Scientist: The target is a histidine kinase/HSP90-like ATPase domain-containing protein from Streptomycetaceae, possibly just one domain of it.

Target sequence: MSVHRRWFSLPREPATVAAGRRRVRDLLTAWNTPLDEDTRFALDLVTSELLGNAVRHATGDAVTVGVHADPLHHRAVIEVYDSSPAVPVPGRPADDEESGRGLLLIAELALAHGVVRKRGGKWVWAEIALPGAAARPAEGTASRPAGGTADDPPPHGAPHGGVAPWAMTCH

Starting binder sequence: MLTSKERLKLLKEFMKAYKEAAKKGQPVVFEYTLSDGSEHTVSFKKPKTEEDYENALDKFKEIIDAASQ

Computed backbone of the complex, before any changes:
Amino acid sequence: MSVHRRWFSLPREPATVAAGRRRVRDLLTAWNTPLDEDTRFALDLVTSELLGNAVRHATGDAVTVGVHADPLHHRAVIEVYDSSPAVPVPGRPADDEESGRGLLLIAELALAHGVVRKRGGKWVWAEIALPGAAARPAEGTASRPAGGTADDPPPHGAPHGGVAPWAMTCH
Amino acid sequence: MLTSKERLKLLKEFMKAYKEAAKKGQPVVFEYTLSDGSEHTVSFKKPKTEEDYENALDKFKEIIDAASQ
């Protein structure tokens, strides 16, 4: 039973959304994470909305992306950090506004989503269901995360690092 | 680092917010602040089934239990 996790940073610029989607897909592929069409669609769409919001609304020079996959519990988390502490709390979105549409899409596709605001910045995150077909009873030492153990400190207090899915530490 | 009192209070408040959202047919949005000053928003899809409630409650318990370490 292992959780795969990795963090990476991208510059805050127009190409970041596509680059982030590619990096997330590459990580999940490297981890042999089972993805069906629905999960791939949800992953791509949620990742695009999280990164798009960070690119449009943050003021920092970079965004940090965290990717977690827990195939035993059939879930993955995408989280995005930027160094701007200002977070527009979602109001009631208008039907035609891109930000409002993105939050509605995340709410429909994700198991849960949220925001963690800490000193100096914030994380915006979404949890996505993975297909249940990845059952392998050999839980022992057969698979291990490439990015370390569950005890590794997350960057900027990432909410899905550490011993439990929610760890609040700073680097 | 939540005390047992603070954890129970958050659980009660979450369950209340969940029931209100379910009654109105709206997504669940719950906000809270931890003792380290961090501000959290946790959101869940519109409640439709008892399984939705059980999954959301279990996920929220995981979230606050991690914060109590």
């Amino acid at each position: 039973m292992s959780v795969h996790r990795r963090w990476f940073s991208l510059p805050r610029e127009p190409a970041t959304v596509a680059a982030g989607r590619r990096r997330v897909r590459d990580l999940l592929t490297a981890w042999n994470t089972p993805l069906d069409e629905d999960t791939r669609f949800a992953l791509d769409l949620v990742t695009s909305e999280l990164l798009g919001n960070a690119v449009r609304h943050a003021t920092g020079d970079a965004v940090t992306v965290g990717v977690h996959a827990d195939p035993l519990h059939h879930r993955a988390v995408i989280e995005v950090y930027d160094s701007s502490p200002a977070v527009p709390v979602p109001g009631r979105p208008a039907d035609d506004e891109e930000s409002g549409r993105g939050l509605l899409l995340i709410a429909e596709l994700a198991l849960a989503h949220g925001v963690v605001r800490k000193r100096g910045g914030k994380w915006v995150w979404a949890e996505i269901a993975l297909p249940g077909a990845a059952a392998r009873p050999a839980e022992g030492t057969a698979s291990r995360p490439a990015g370390g153990t569950a005890d590794d400190p997350p960057p900027h207090g990432a909410p899905h690092g550490g011993v439990a899915p929610w760890a609040m530490t700073c680097h | 680092m939540l005390t047992s009192k603070e954890r129970l209070k958050l659980l009660k408040e979450f369950m209340k917010a969940y029931k209100e959202a379910a009654k109105k047919g709206q997504p669940v949005v719950f906000e809270y602040t931890l003792s380290d000053g961090s501000e959290h928003t946790v959101s869940f899809k519109k409640p439709k089934t008892e399984e939705d409630y059980e999954n959301a409650l279990d996920k929220f318990k995981e979230i606050i239990d991690a914060a109590s370490q």

Colleague: All the structures and effects on binding here come from computation, not from experiment.

Scientist: What happens when the binder takes the replacements F30Y, S43V and N55K?

Colleague: Predicted binding is stronger, and this variant becomes the running best. The starting design has no reliable placement on the target. Now Val43, in the binder's second strand, rests against the target's His113 and forms a backbone hydrogen bond with it. Valine favors strands and offers more nonpolar surface than serine, which may help the pairing. Tyr30 and Lys55 make no lasting target contact, but their contributions can't be separated from valine's.

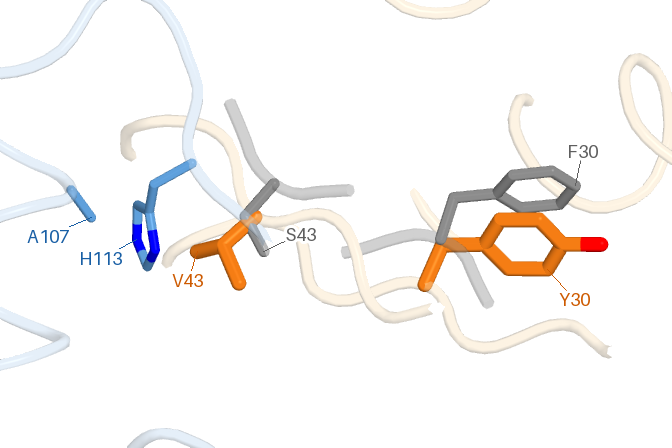
S43V and F30Y are shown with target Ala107 and His113, with old side chains gray, new ones orange and target residues blue. Each close-up shows one of several predicted models, with close polar atoms joined by dashes; the text counts only contacts that most of the models share.

Scientist: What about adding K45P and Y53E?

Colleague: The pair is expected to enhance affinity, so both are carried forward. In the loop after the binder's second strand, Lys45 only grazes target Ala107, whereas Pro45 sits against target Leu111. A compact, nonpolar ring plausibly suits that leucine and may stiffen the loop. Position 53, in the binder's second helix, stays off the interface but could also contribute.

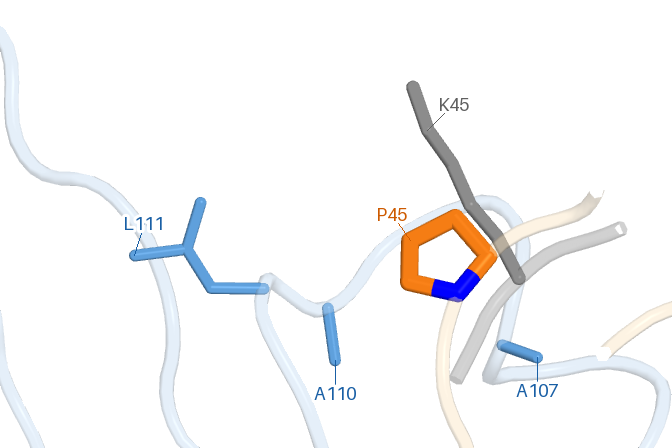
K45P is shown with target Ala107, Ala110 and Leu111.

Scientist: How do V42K, V43Q and I63M fare?

Colleague: This variant is predicted to bind far worse and is dropped. In the running best, binder Val42 lightly touches target His113, Gly114 and Trp125, Val43 pairs with His113, and Ile63 in the second helix leans on Trp125. The variant has no dependable pose. Putting long polar side chains in place of two strand valines may disrupt this patch, though the methionine could share the blame.

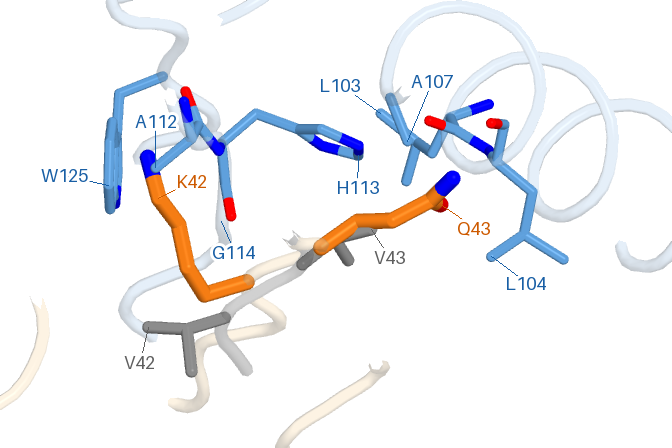
V43Q and V42K are laid onto the earlier design's pose, with target residues including His113, Gly114 and Trp125.

Scientist: And T41I with K59Y?

Colleague: Predicted binding is about the same, so the running best stands. Binder Ile41 keeps threonine's backbone hydrogen bond to target Val115 and adds contact with Val87. In the binder's second helix, Lys59 forms a salt bridge with target Glu127 but lies near the like-charged Arg75. Tyr59 gives up both the attraction and the repulsion, and lies against target Arg75 and Leu111. The gains and losses may simply cancel.

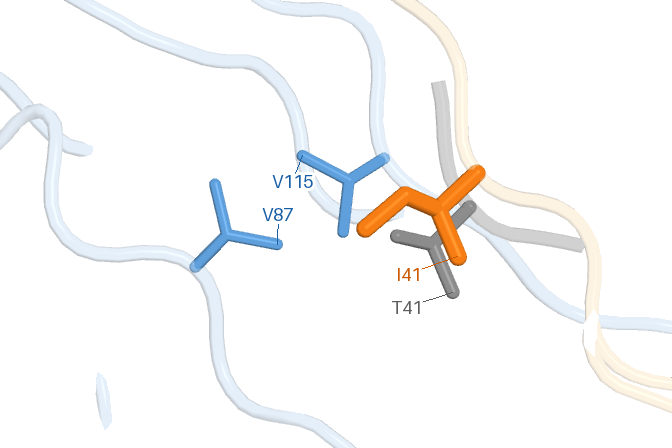
T41I is shown with target Val87 and Val115.

Scientist: What do E39D and T41D do?

Colleague: They are expected to reduce affinity and aren't kept. Binder Asp39 retains glutamate's backbone hydrogen bond, packing and salt bridge with target Arg117, and Asp41 still bonds to the backbone of target Val115. The contacts therefore don't explain the loss. One possibility is that aspartate, a poor strand former, destabilizes the binder's pairing strand.

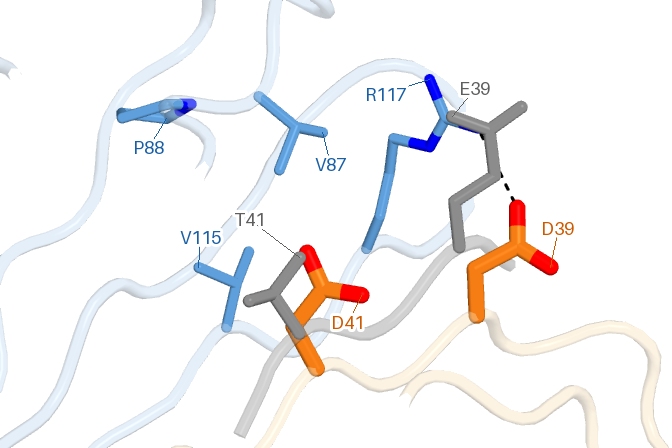
T41D and E39D are shown with target Val87, Pro88, Val115 and Arg117.

Scientist: Suppose the replacements are E39W, V42G and V43N.

Colleague: Predicted binding is much weaker, and the running best stays. No convincing pose remains to preserve the contacts of binder Glu39 with target Arg117, or of Val43 with target His113. Tryptophan can't form the salt bridge, and glycine and asparagine support a strand less well than valine. Any of these could matter.

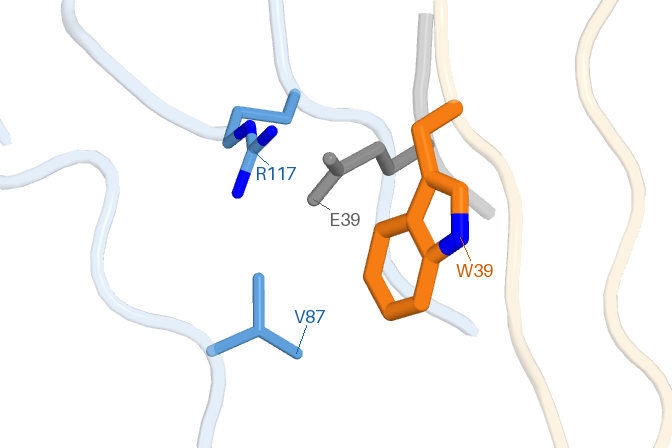
E39W is shown with target Val87 and Arg117.

Scientist: What about D36W, K59W and Q69V?

Colleague: That variant is predicted to bind far worse and is set aside, with its placement uncertain. Beforehand, binder loop residues Asp36 and Gln69 just brush target Lys118 and Val163, respectively, while Lys59 pairs with target Glu127. Two bulky tryptophans may be hard to fit. Losing the lysine's charge seems an incomplete explanation, since the Tyr59 variant holds level without it.

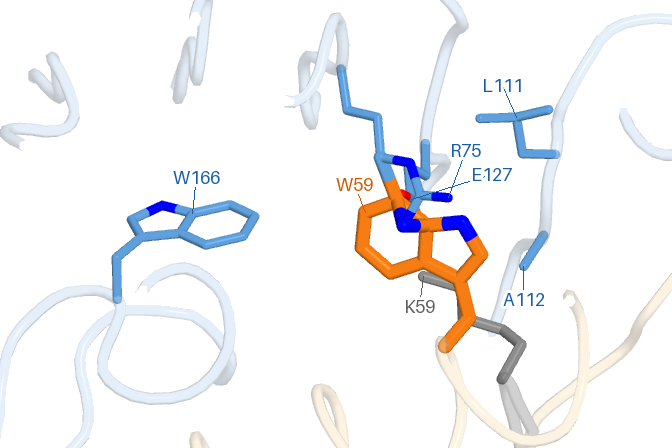
K59W is shown with target residues including Arg75, Leu111 and Glu127.

Scientist: How does the combination E39L, I63V and Q69S compare?

Colleague: Its predicted binding is weaker, so none of these carries forward. Binder Leu39 keeps the backbone bond and packing with target Arg117 but loses the salt bridge. Val63 still meets target Trp125, with a smaller side chain, and Ser69 loses the faint touch on target Val163. The missing charge pair and the reduced bulk are both plausible costs.

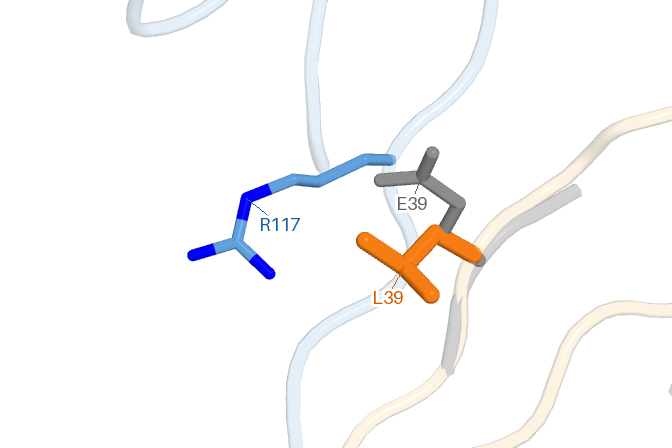
E39L is shown with target Arg117.

Scientist: What comes of V43D, F44E and K46R?

Colleague: They are expected to reduce affinity and are discarded. In the running best, binder Val43 and Phe44 cover target His113 and Ala112, while loop residue Lys46 has no stable contact. The variant can't be placed reliably. Two carboxylates would be costly to bury where nonpolar side chains sit, which is a likely reason.

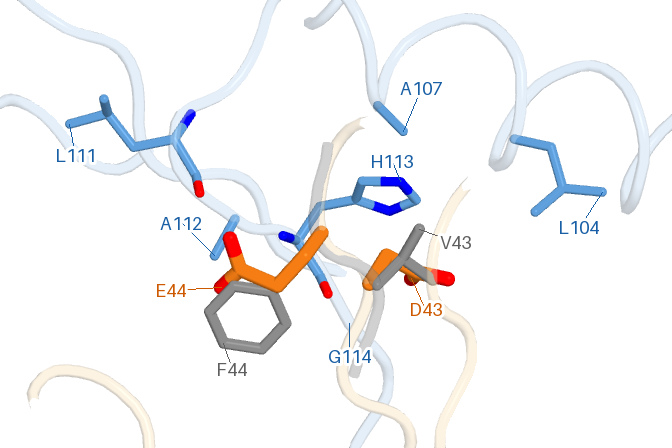
V43D and F44E are laid onto the earlier design's pose, with target residues including Leu111, Ala112 and His113.

Scientist: And E39R, T41S and K46N?

Colleague: This variant is predicted to bind worse, leaving the running best in place. Its pose is also uncertain. Binder Arg39 would put a positive charge where glutamate pairs with target Arg117, and Ser41 lacks the branching that may help threonine hold the strand against target Val115. Binder position 46 has no steady contact to lose.

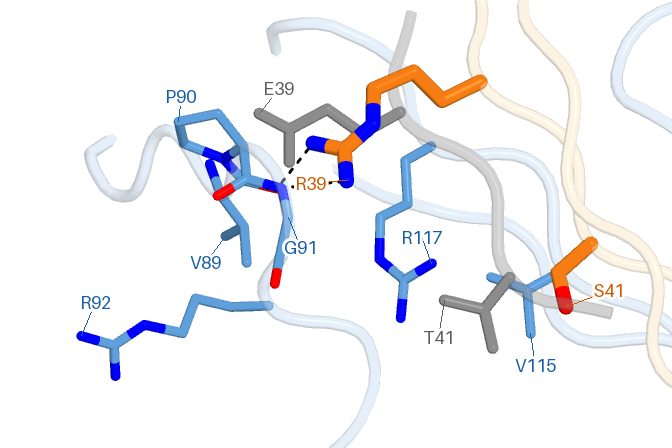
E39R and T41S are shown with target residues including Arg92, Val115 and Arg117.

Scientist: What is the effect of S38R, E62A and I63A?

Colleague: Predicted binding is far weaker, with no trustworthy pose, so they aren't adopted. In the running best, binder Ser38 nestles against target Lys118, Glu62 forms a salt bridge with target Arg75 and touches Trp166, and Ile63 meets target Trp125. The alanines probably strip away the second helix's grip, while arginine brings a like charge toward Lys118.

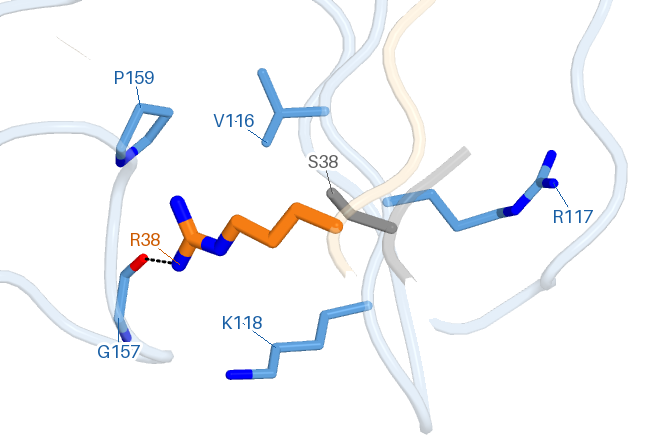
S38R is shown with target residues including Val116, Arg117 and Lys118.

Scientist: What about T3S and M15K?

Colleague: Predicted binding is stronger, and this becomes the running best. Neither position, in the binder's opening loop and first helix, holds a target contact before or after. The salt bridge from binder Glu39 to target Arg117 even disappears, so that pair seems dispensable. The contacts don't account for the gain.

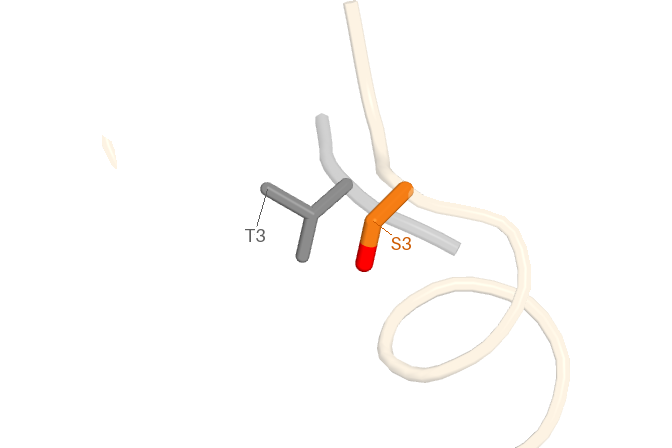
T3S is shown, with no target residue close enough to draw.

Scientist: How do S38N, E62K and Q69R turn out?

Colleague: They are expected to reduce affinity and are left behind. The pose shifts, and binder Asn38 only skims target Val116 through Lys118, where serine sits snugly on Lys118. Lys62 loses glutamate's salt bridge to target Arg75 and merely grazes Pro165 through Ala167. Arg69 gains faint contact with target Gly162 and Val163. Binder Glu39 recovers its salt bridge, but the charge reversal at 62 may outweigh that.

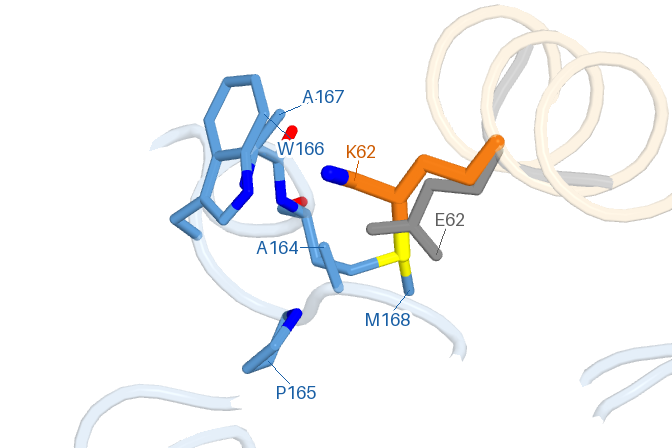
E62K is shown with the old binder laid onto the new pose, beside target residues including Pro165, Trp166 and Ala167.

Scientist: What happens with S4E, L8Q and H40R?

Colleague: The variant is predicted to bind better, and all three join the running best. Binder Arg40 lies against target Val116 as histidine does, perhaps using the nonpolar stretch of its side chain. Next door, Glu39 regains its salt bridge to target Arg117. Glu4 and Gln8, in the binder's first helix, stay clear of the target, and no single replacement can be credited.

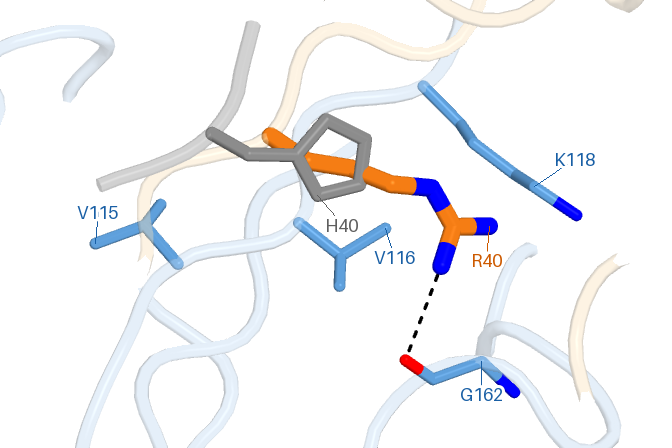
H40R is shown with target residues including Val115, Val116 and Lys118.

Scientist: And M1S, L2I, K12N and T33E?

Colleague: These are expected to enhance affinity, giving a new running best. They lie in the binder's opening loop, first helix and first strand, and none contacts the target steadily before or after. Elsewhere, binder Lys59 gains packing against target Glu127. Any benefit is presumably indirect.

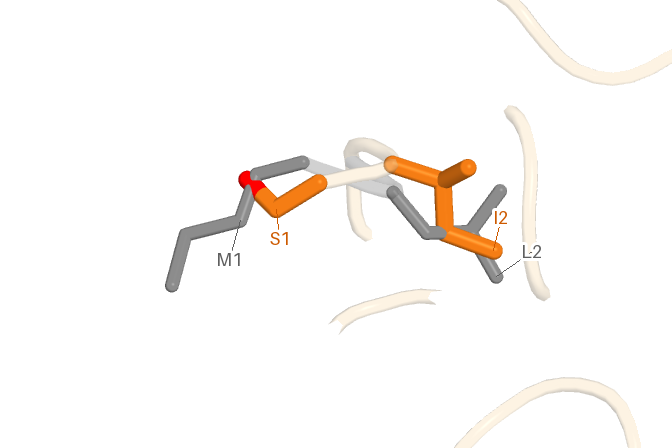
M1S and L2I are shown with the old binder laid onto the new pose, with no target residue close enough to draw.

Scientist: What about D36E with P45E?

Colleague: Predicted binding is much weaker, so the running best stays. Binder Asp36 by now forms a salt bridge with target Lys118, which the longer Glu36 hardly reaches. Glu45 loses proline's contact with target Leu111 and brushes Ala107 and the like-charged Glu108. Binder Pro27 picks up contact with target Leu104, but loosening both ends of the pairing strand probably costs more.

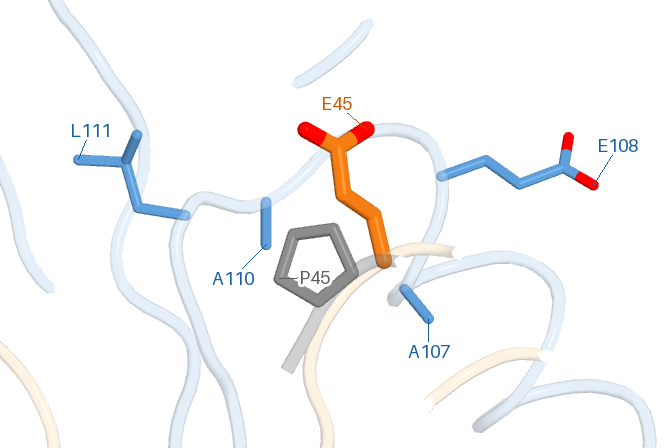
P45E is shown with target Ala107, Glu108, Ala110 and Leu111.

Scientist: How do R40K, I63V and A66S fare?

Colleague: They are predicted to bind far worse and aren't kept. Binder Lys40 and Val63 still meet target Val116 and Trp125, respectively, and Ser66 in the second helix adds contact with target Pro165. However, binder Asp36 loses its salt bridge to target Lys118. Both variants containing Val63 fall behind, suggesting that isoleucine fills the space better, though neither isolates it. The contacts only partly explain so large a drop.

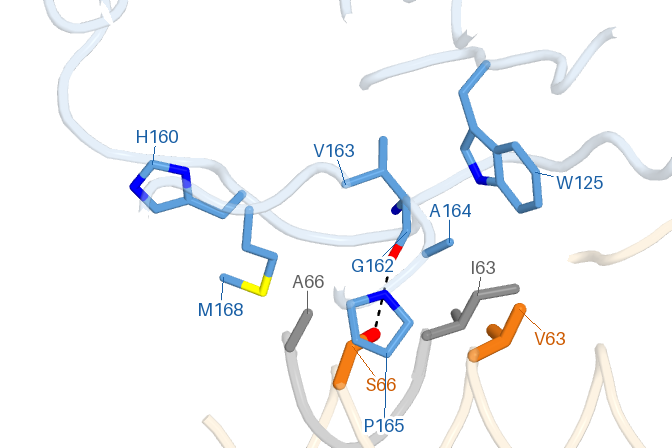
A66S and I63V are shown with target residues including Trp125, Val163 and Pro165.

Scientist: What do E6L, Y18F and T49K do?

Colleague: Predicted binding is essentially unchanged, and the running best is retained. These positions, in the binder's first helix and a loop, stay off the interface. The pose shifts and binder Asp36 and Ser38 both lose hold of target Lys118, so those contacts may not be essential.

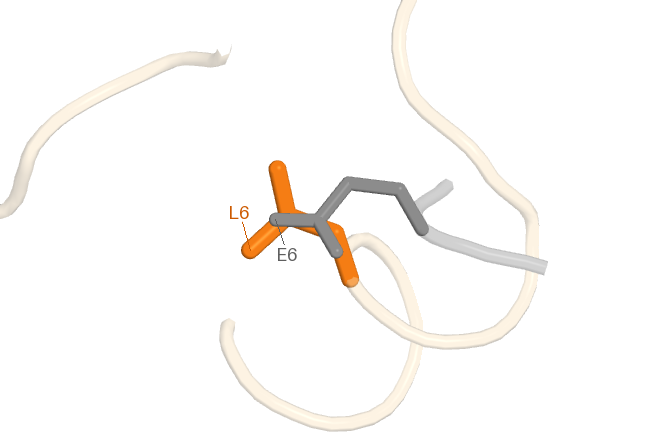
E6L is shown, with no target residue close enough to draw.

Scientist: Which design is best overall?

Colleague: The variant that adds M1S, L2I, K12N and T33E to the earlier retained replacements. It is predicted to bind far better than the start, and its modelled interface is confident.

Final binder sequence: SISEKERQKLLNEFKKAYKEAAKKGQPVVYEYELSDGSERTVVFPKPKTEEDEEKALDKFKEIIDAASQ

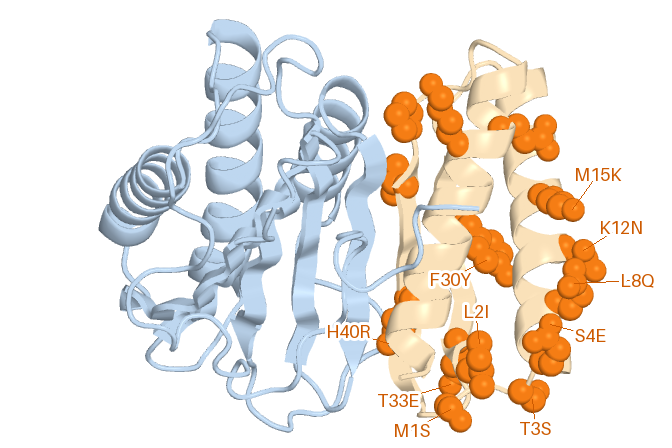
The whole final complex is shown, with the target pale blue, the binder pale orange and side chains that differ from the start as orange spheres.

Scientist: So what does this target want from a binder?

Colleague: The predictions favor strand pairing, with backbone hydrogen bonds from binder Glu39, Thr41 and Val43 to target Arg117, Val115 and His113. Position 41 appears to accept threonine or isoleucine, both branched strand formers, and Arg40 covers target Val116. Nonpolar side chains are favored at binder positions 42 through 45, with Phe44 on target Ala112 and Pro45 on Leu111, while binder Pro27 rests on target Ala107.

From the binder's second helix, the predictions favor isoleucine at 63 against target Trp125 and an acid at 62 for target Arg75. Lys59 pairs with target Glu127, although tyrosine appears tolerable. Short polar side chains, binder Asp36 and Ser38, suit target Lys118.

The predictions disfavor variants that put polar or charged residues at binder positions 42 through 45, poor strand formers in the pairing strand, positive charges at 38, 39 or 62, tryptophans at 36, 39 or 59, or smaller side chains at 63. Because these replacements come in groups, each preference remains an inference.